Side-chain swaps in a nanobody modelled against a Rho termination factor N-terminal domain-containing protein

The target was a Rho termination factor N-terminal domain-containing protein from Hyphomicrobiales, or possibly one domain of it.

Target sequence: MSRYTVEITNGTATDAQGTIGYDPPLRTFFLQGFPHPKTDECALWFGTFLEEFLTLESIIKTARAQGYEVRGLKREMILAMLNEAGPPHPPSLGERLGIVR

Starting nanobody, numbered sequentially like the target: EVQLLESGGGLVQAGDSLRLSCAASGRTSSIYAMGWFRQAPGKEREFVAAIRWDIGLTYYADSVKGRFTISRDNAKNTVYLQMNSLKPEDTAIYYCAAIDGPRRSYYNDEDDYDYWGQGTQVTVSS

All structures and binding outcomes here were computed predictions, and none was tested by experiment.

The first variant carried R52M in the nanobody's CDR2 loop, where Arg52 lay against target Phe49 and Glu52 and formed a salt bridge with the latter. With R52M in place, predicted binding fell relative to the starting design. No reliable pose emerged, but methionine is uncharged, so the loss of the salt bridge was a plausible cause.

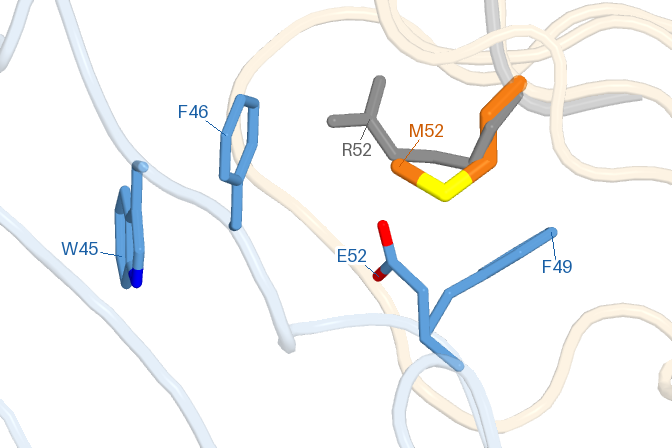
R52M overlaid on the earlier pose near target Phe49 and Glu52, with the old side chain in gray, the new one in orange and target residues in blue. These views use one predicted model apiece and draw its polar contacts as dashes; the text follows the consensus of the predictions, so the two can differ.

R52G replaced the same arginine, the partner of target Phe49 and Glu52. Set against the starting design, this variant was predicted to be inferior. Its placement on the target was uncertain. Glycine offers neither charge nor a side chain to pack, and it may also have loosened the loop.

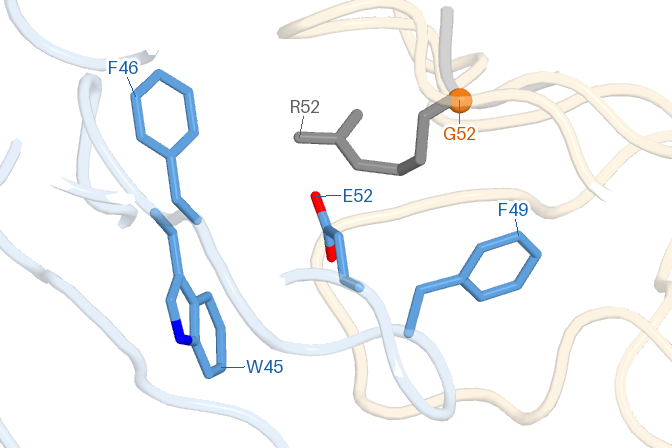
R52G overlaid on the earlier pose, with target Trp45, Phe46, Phe49 and Glu52.

Y106W and Y107H were made together in CDR3. Nanobody Tyr106 rested on target Leu26 and Leu50, and Tyr107 on target Phe49 and Leu50. The predicted result was that binding deteriorated. The complex could not be modelled with confidence, and although the bulkier tryptophan may have fitted poorly between the leucines, neither swap could be blamed individually.

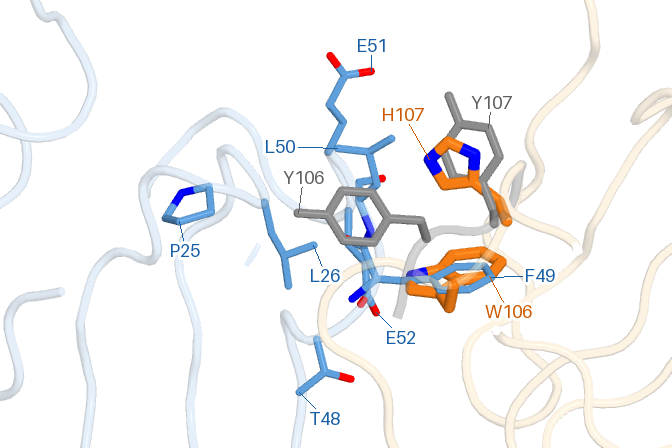
Y106W and Y107H overlaid on the earlier pose, near target Leu26, Phe49 and Leu50.

R104V altered a CDR3 arginine that formed a salt bridge with target Asp23 and leaned on target Leu26. Compared with the starting design, the variant was predicted to be the weaker binder. It had no dependable pose, but a short, neutral valine would be unable to pair with the aspartate.

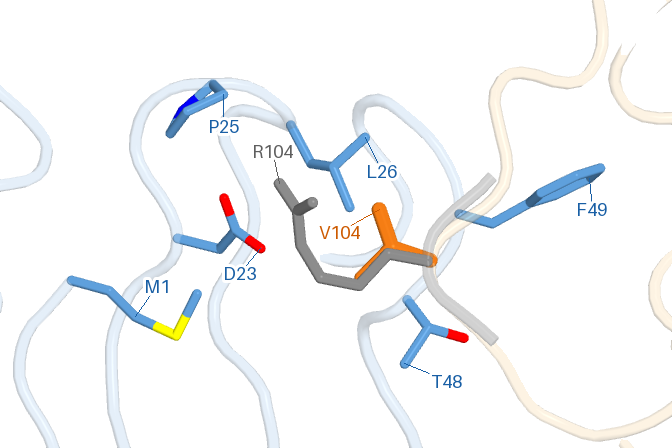
R104V overlaid on the earlier pose, near target Asp23 and Leu26.

I55N in CDR2 was combined with P102D in CDR3. Nanobody Ile55 sat among target Phe46, Glu52, Phe53, Thr62 and Gln66, while Pro102 lay on target Trp45. With both in place, modelled binding dropped. The new contacts could not be established. Each swap put a polar group against aromatic surface, so either might have been costly.

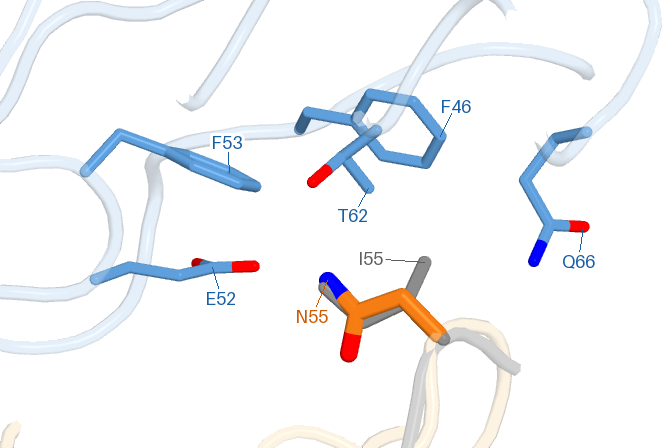
I55N overlaid on the earlier pose, among target Phe46, Glu52, Phe53, Thr62 and Gln66.

A33V enlarged a CDR1 alanine that touched target Phe49. When this variant was set against the starting design, its computed binding proved inferior. No convincing pose was found, and one possible reading was that the space beside the phenylalanine ring could not take a branched side chain.

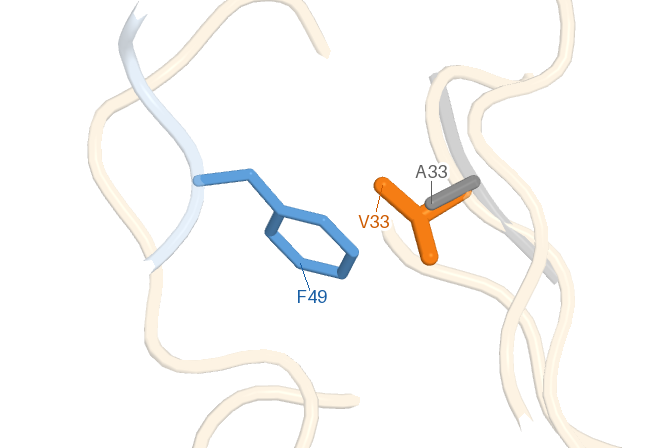
A33V overlaid on the earlier pose, beside target Phe49.

R103Q and S105Q changed CDR3. Nanobody Arg103 only grazed target Trp45 and Thr48, whereas Ser105 lay on target Phe49 and made backbone-to-backbone hydrogen bonds with target Thr48 and Leu50. For this pair, the prediction was that binding worsened. The pose was unresolved. Glutamine may have been too large where the backbones met, though its effect was not separated from that of R103Q.

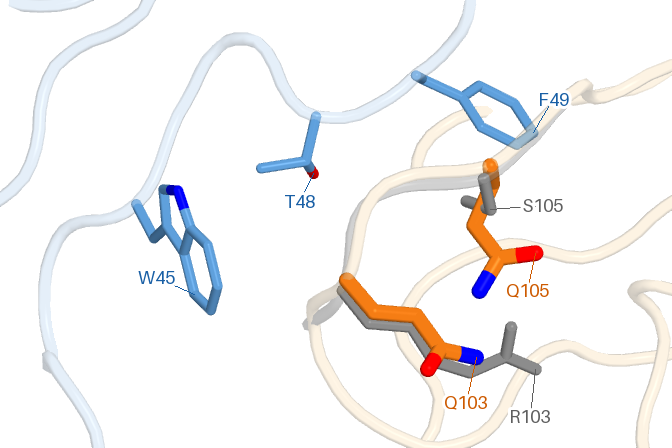
S105Q and R103Q overlaid on the earlier pose, with target Trp45, Thr48 and Phe49.

Y59R in CDR2 was paired with R104K. Nanobody Tyr59 packed against target Phe49 and Glu52, and Arg104 engaged target Asp23 and Leu26. The variant was predicted to bind more weakly than the starting design. Again the model gave no trustworthy arrangement. Lysine preserved the charge at position 104, so the cause could have been its different shape, the missing ring at position 59, or both.

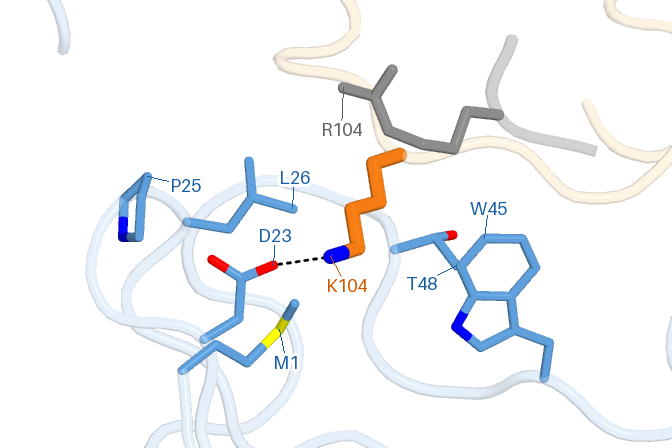
R104K with target Met1, Asp23, Pro25, Leu26, Trp45 and Thr48.

S30R replaced a CDR1 serine that had no consistent contact with the target. With S30R in place, predicted binding rose, and the variant became the best design so far. Arg30 formed a salt bridge with target Glu41, while nanobody Leu57 lost contact with target Phe53. The long, positive side chain probably helped by reaching an acidic group that serine could not.

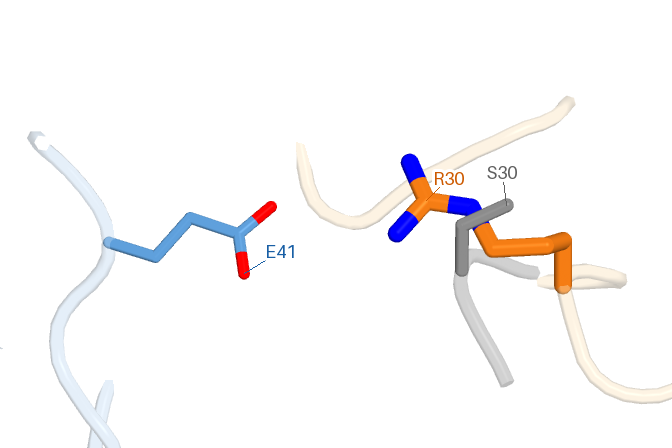
S30R beside target Glu41.

Y113R, made on the S30R design, changed a CDR3 tyrosine that merely brushed target Phe49. Against the best design so far, its predicted binding was far inferior. No reliable pose remained. So faint a contact did not explain the size of the loss, and the tyrosine may instead have supported the shape of CDR3.

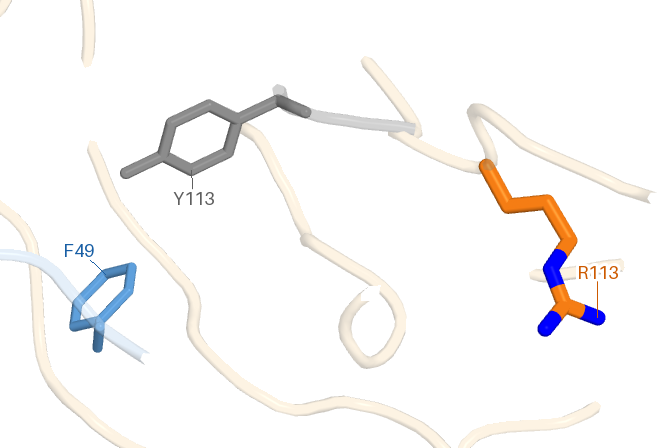
Y113R overlaid on the earlier pose, near target Phe49.

Y106F removed the hydroxyl from the nanobody tyrosine resting on target Leu26 and Leu50. In the prediction, binding deteriorated. Phe106 still touched both leucines, so the packing did not account for the result. The hydroxyl presumably contributed something that the ring alone could not.

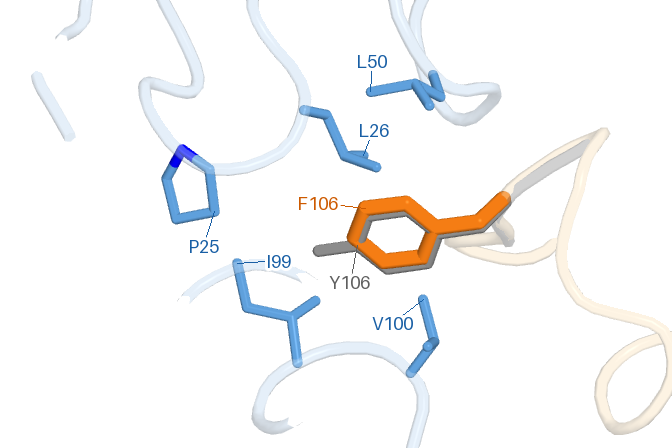
Y106F near target Pro25, Leu26 and Leu50, with the old binder overlaid on the new pose.

Y32H in CDR1 was combined with Y107Q. In the S30R design, nanobody Tyr32 hydrogen-bonded to target Thr48 and Glu52 and touched target Phe49, while Tyr107 lay on target Phe49 and Leu50 and hydrogen-bonded to target Glu51. The variant was predicted to be a much stronger binder than the best design so far, and both swaps were carried forward.

His32 packed against and hydrogen-bonded to target Thr48. Gln107 kept the tyrosine's packing partners and hydrogen-bonded to the backbone of target Leu50. Elsewhere, nanobody Arg52 gained a hydrogen bond to target Thr48, and Leu57 and Tyr59 gained packing on target Phe53 and Glu52, respectively. Nanobody Ile55 left target Glu52, and Arg103 and Ser105 lost backbone hydrogen bonds to target Thr48 and Leu50, respectively. The smaller polar side chains may have let the loops settle better around this part of the target, but neither swap could be credited alone.

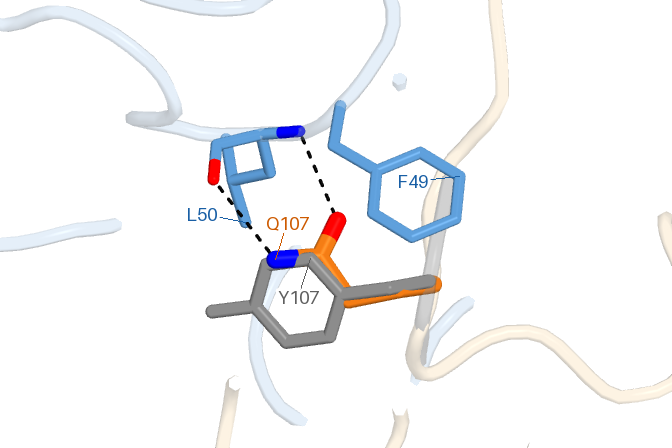
Y107Q near target Phe49 and Leu50, with the old binder overlaid on the new pose.

R103K and S105N were then made together. Nanobody Arg103 still only skimmed target Trp45 and Thr48, and Ser105 touched target Phe49 and shared a backbone hydrogen bond with target Thr48. With these swaps, modelled binding fell. Lys103 remained marginal, while Asn105 kept the serine's contacts and restored the backbone bond to target Leu50. The contacts thus offered no explanation, although both unfavorable pairs at these positions had enlarged residue 105.

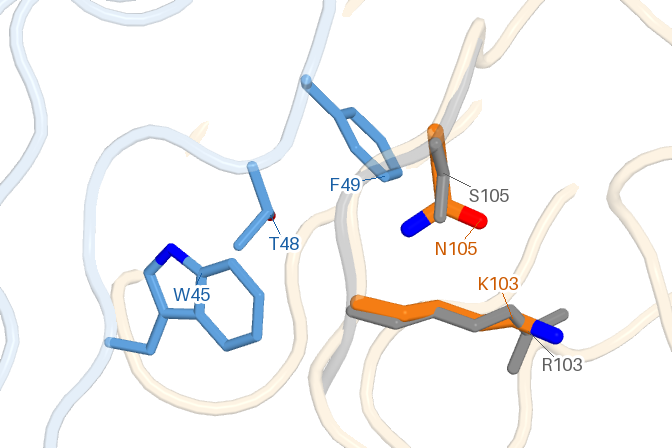
S105N and R103K with target Trp45, Thr48 and Phe49.

S105A changed only that serine, which met target Thr48 through its backbone and lay against target Phe49. Set against the best design so far, the variant was predicted to be superior, and it took that design's place. Ala105 kept both contacts. Nanobody His32 gained packing on target Phe49, and Arg52 gained packing on target Phe46 and a hydrogen bond to the backbone of target Trp45. Arg52 no longer packed on target Glu52 but kept the salt bridge, and Ile55 drew away from target Phe53 and Thr62. A small nonpolar side chain probably suited the neighboring ring, and the backbone bond needed no hydroxyl.

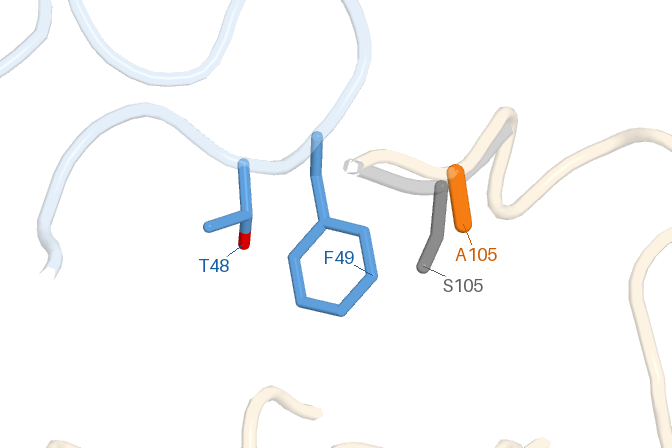
S105A beside target Thr48 and Phe49.

H32L and Y59W were introduced into the S105A design. Nanobody His32 hydrogen-bonded to target Thr48 and packed on it and on target Phe49, while Tyr59 lay against target Phe49 and Glu52. The computed outcome was that binding declined. Leu32 retained only the Phe49 contact. Trp59 kept the tyrosine's partners and added a hydrogen bond to the backbone of target Leu50, and nanobody Ile55 regained target Thr62. Losing the polar link to target Thr48 may have outweighed these gains, though the tryptophan could also have been responsible.

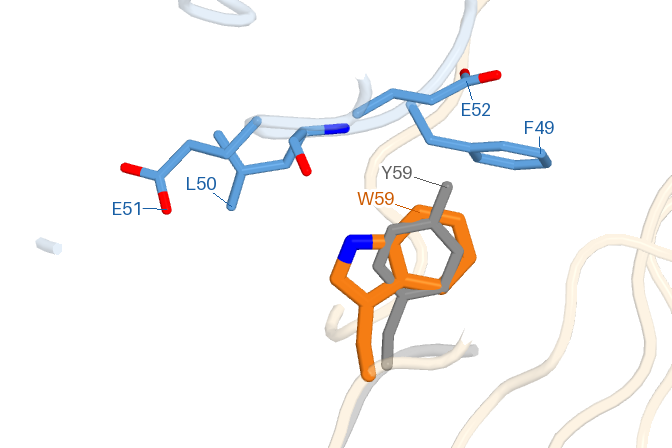
Y59W with target Phe49, Leu50, Glu51 and Glu52.

R52L returned to the CDR2 arginine, which by now packed on target Phe46 and Phe49, hydrogen-bonded to target Thr48 and the Trp45 backbone, and formed a salt bridge with target Glu52. Compared with the best design so far, this variant was predicted to be a far weaker binder. Leu52 touched target Phe49 and Glu52 but made none of the polar bonds. As with methionine and glycine, the likely lesson was that a neutral residue could not replace the arginine's polar network.

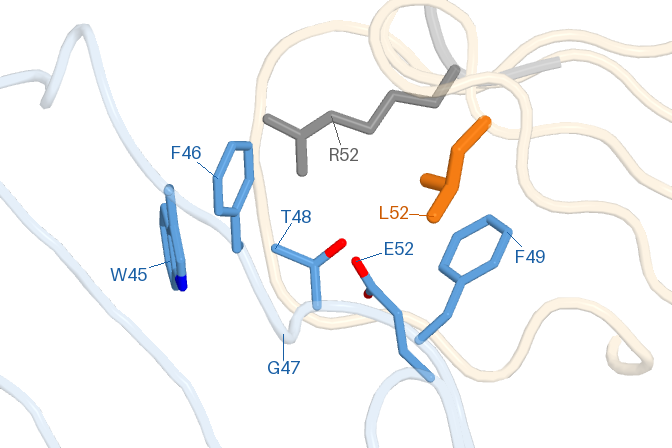
R52L with target Trp45, Phe46, Thr48, Phe49 and Glu52.

I55N was next made alone, at a nanobody isoleucine that now contacted target Phe46 and Gln66. With I55N in place, predicted binding decreased. Asn55 stayed on target Phe46 and hydrogen-bonded to target Glu52, but left Gln66. Nanobody Arg52 regained packing on target Glu52, and Asp54 gained a backbone hydrogen bond to target Gln66. The added bonds apparently did not repay the cost of putting an amide in place of a hydrophobic side chain beside an aromatic ring.

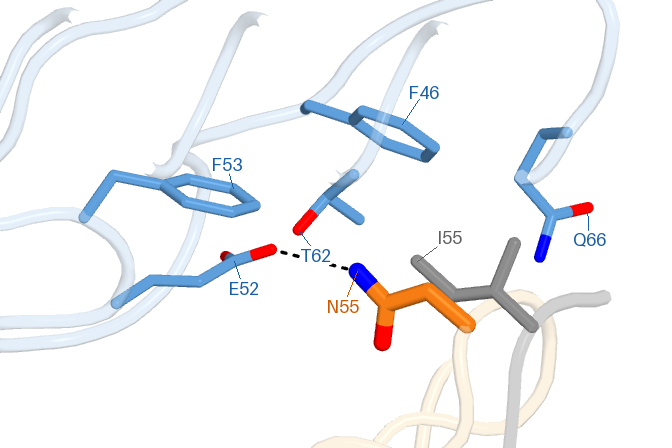
I55N with target Phe46, Glu52, Phe53, Thr62 and Gln66.

R52K was combined with R104I. Nanobody Arg52 held its contacts with target Trp45, Phe46, Thr48, Phe49 and Glu52, while Arg104 paired with target Asp23 and packed on target Met1, Leu26 and Trp45. Against the best design so far, modelled binding was far inferior. Lys52 kept the salt bridge and packed on target Phe49 and Glu52, but lost the hydrogen bonds and the Phe46 contact. Ile104 retained only target Leu26 and Trp45. Nanobody Ile55 regained target Phe53 and Thr62, and Tyr59 left target Glu52. Arginine's broad guanidinium group, which can bond in several directions, may have been missed at either site or both.

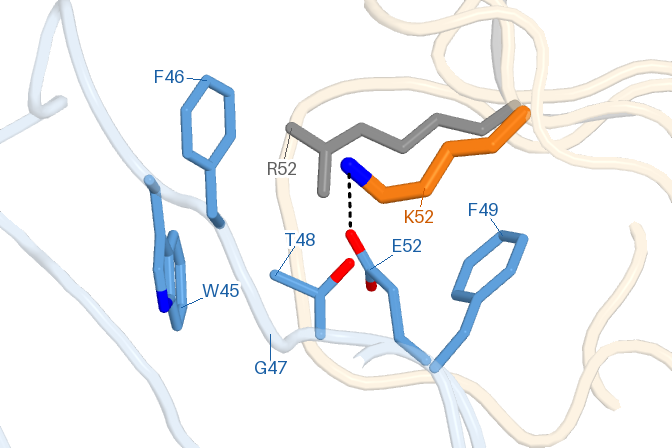
R52K with target Trp45, Phe46, Thr48, Phe49 and Glu52.

The best design overall carried S30R, Y32H, S105A and Y107Q. Its interface was modelled with confidence, and it was predicted to bind far better than the starting nanobody.

Final sequence: EVQLLESGGGLVQAGDSLRLSCAASGRTSRIHAMGWFRQAPGKEREFVAAIRWDIGLTYYADSVKGRFTISRDNAKNTVYLQMNSLKPEDTAIYYCAAIDGPRRAYQNDEDDYDYWGQGTQVTVSS

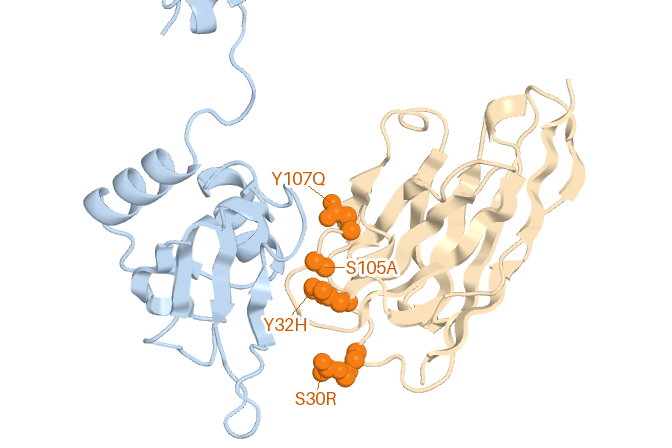
The whole final complex, with the target in pale blue, the nanobody in pale orange and the side chains that differ from the start as orange spheres.

Taken together, the predictions favored a binder that surrounded target Phe49 and its neighbors in the same loop, and that met the nearby acidic residues with arginines. Nanobody Arg52 paired with target Glu52 while bonding to target Thr48 and the Trp45 backbone, Arg104 paired with target Asp23, and Arg30 with target Glu41. Close to target Phe49, the favored residues were small alanines at nanobody positions 33 and 105. His32 and Gln107, favored as a pair, combined packing with hydrogen bonds to target Thr48 and the Leu50 backbone. Position 55 did better with hydrophobic isoleucine beside target Phe46. Position 106 did best with tyrosine, which covered target Leu26 and Leu50 and in the final model hydrogen-bonded to the backbone of target Pro25, a possible role for its hydroxyl. Nanobody Leu57, Tyr59, Ile99 and Pro102 supplied further packing.

The predictions argued against replacing nanobody Arg52 or Arg104, enlarging position 33, making position 55 polar, or putting arginine in place of Tyr113, despite that tyrosine's slight contact. Larger residues at position 105 and replacements for Tyr59 also fared worse, though only ever in combination with other swaps. Added hydrogen bonds did not by themselves ensure better predicted binding, and the favored design combined them with close packing and well-matched charges.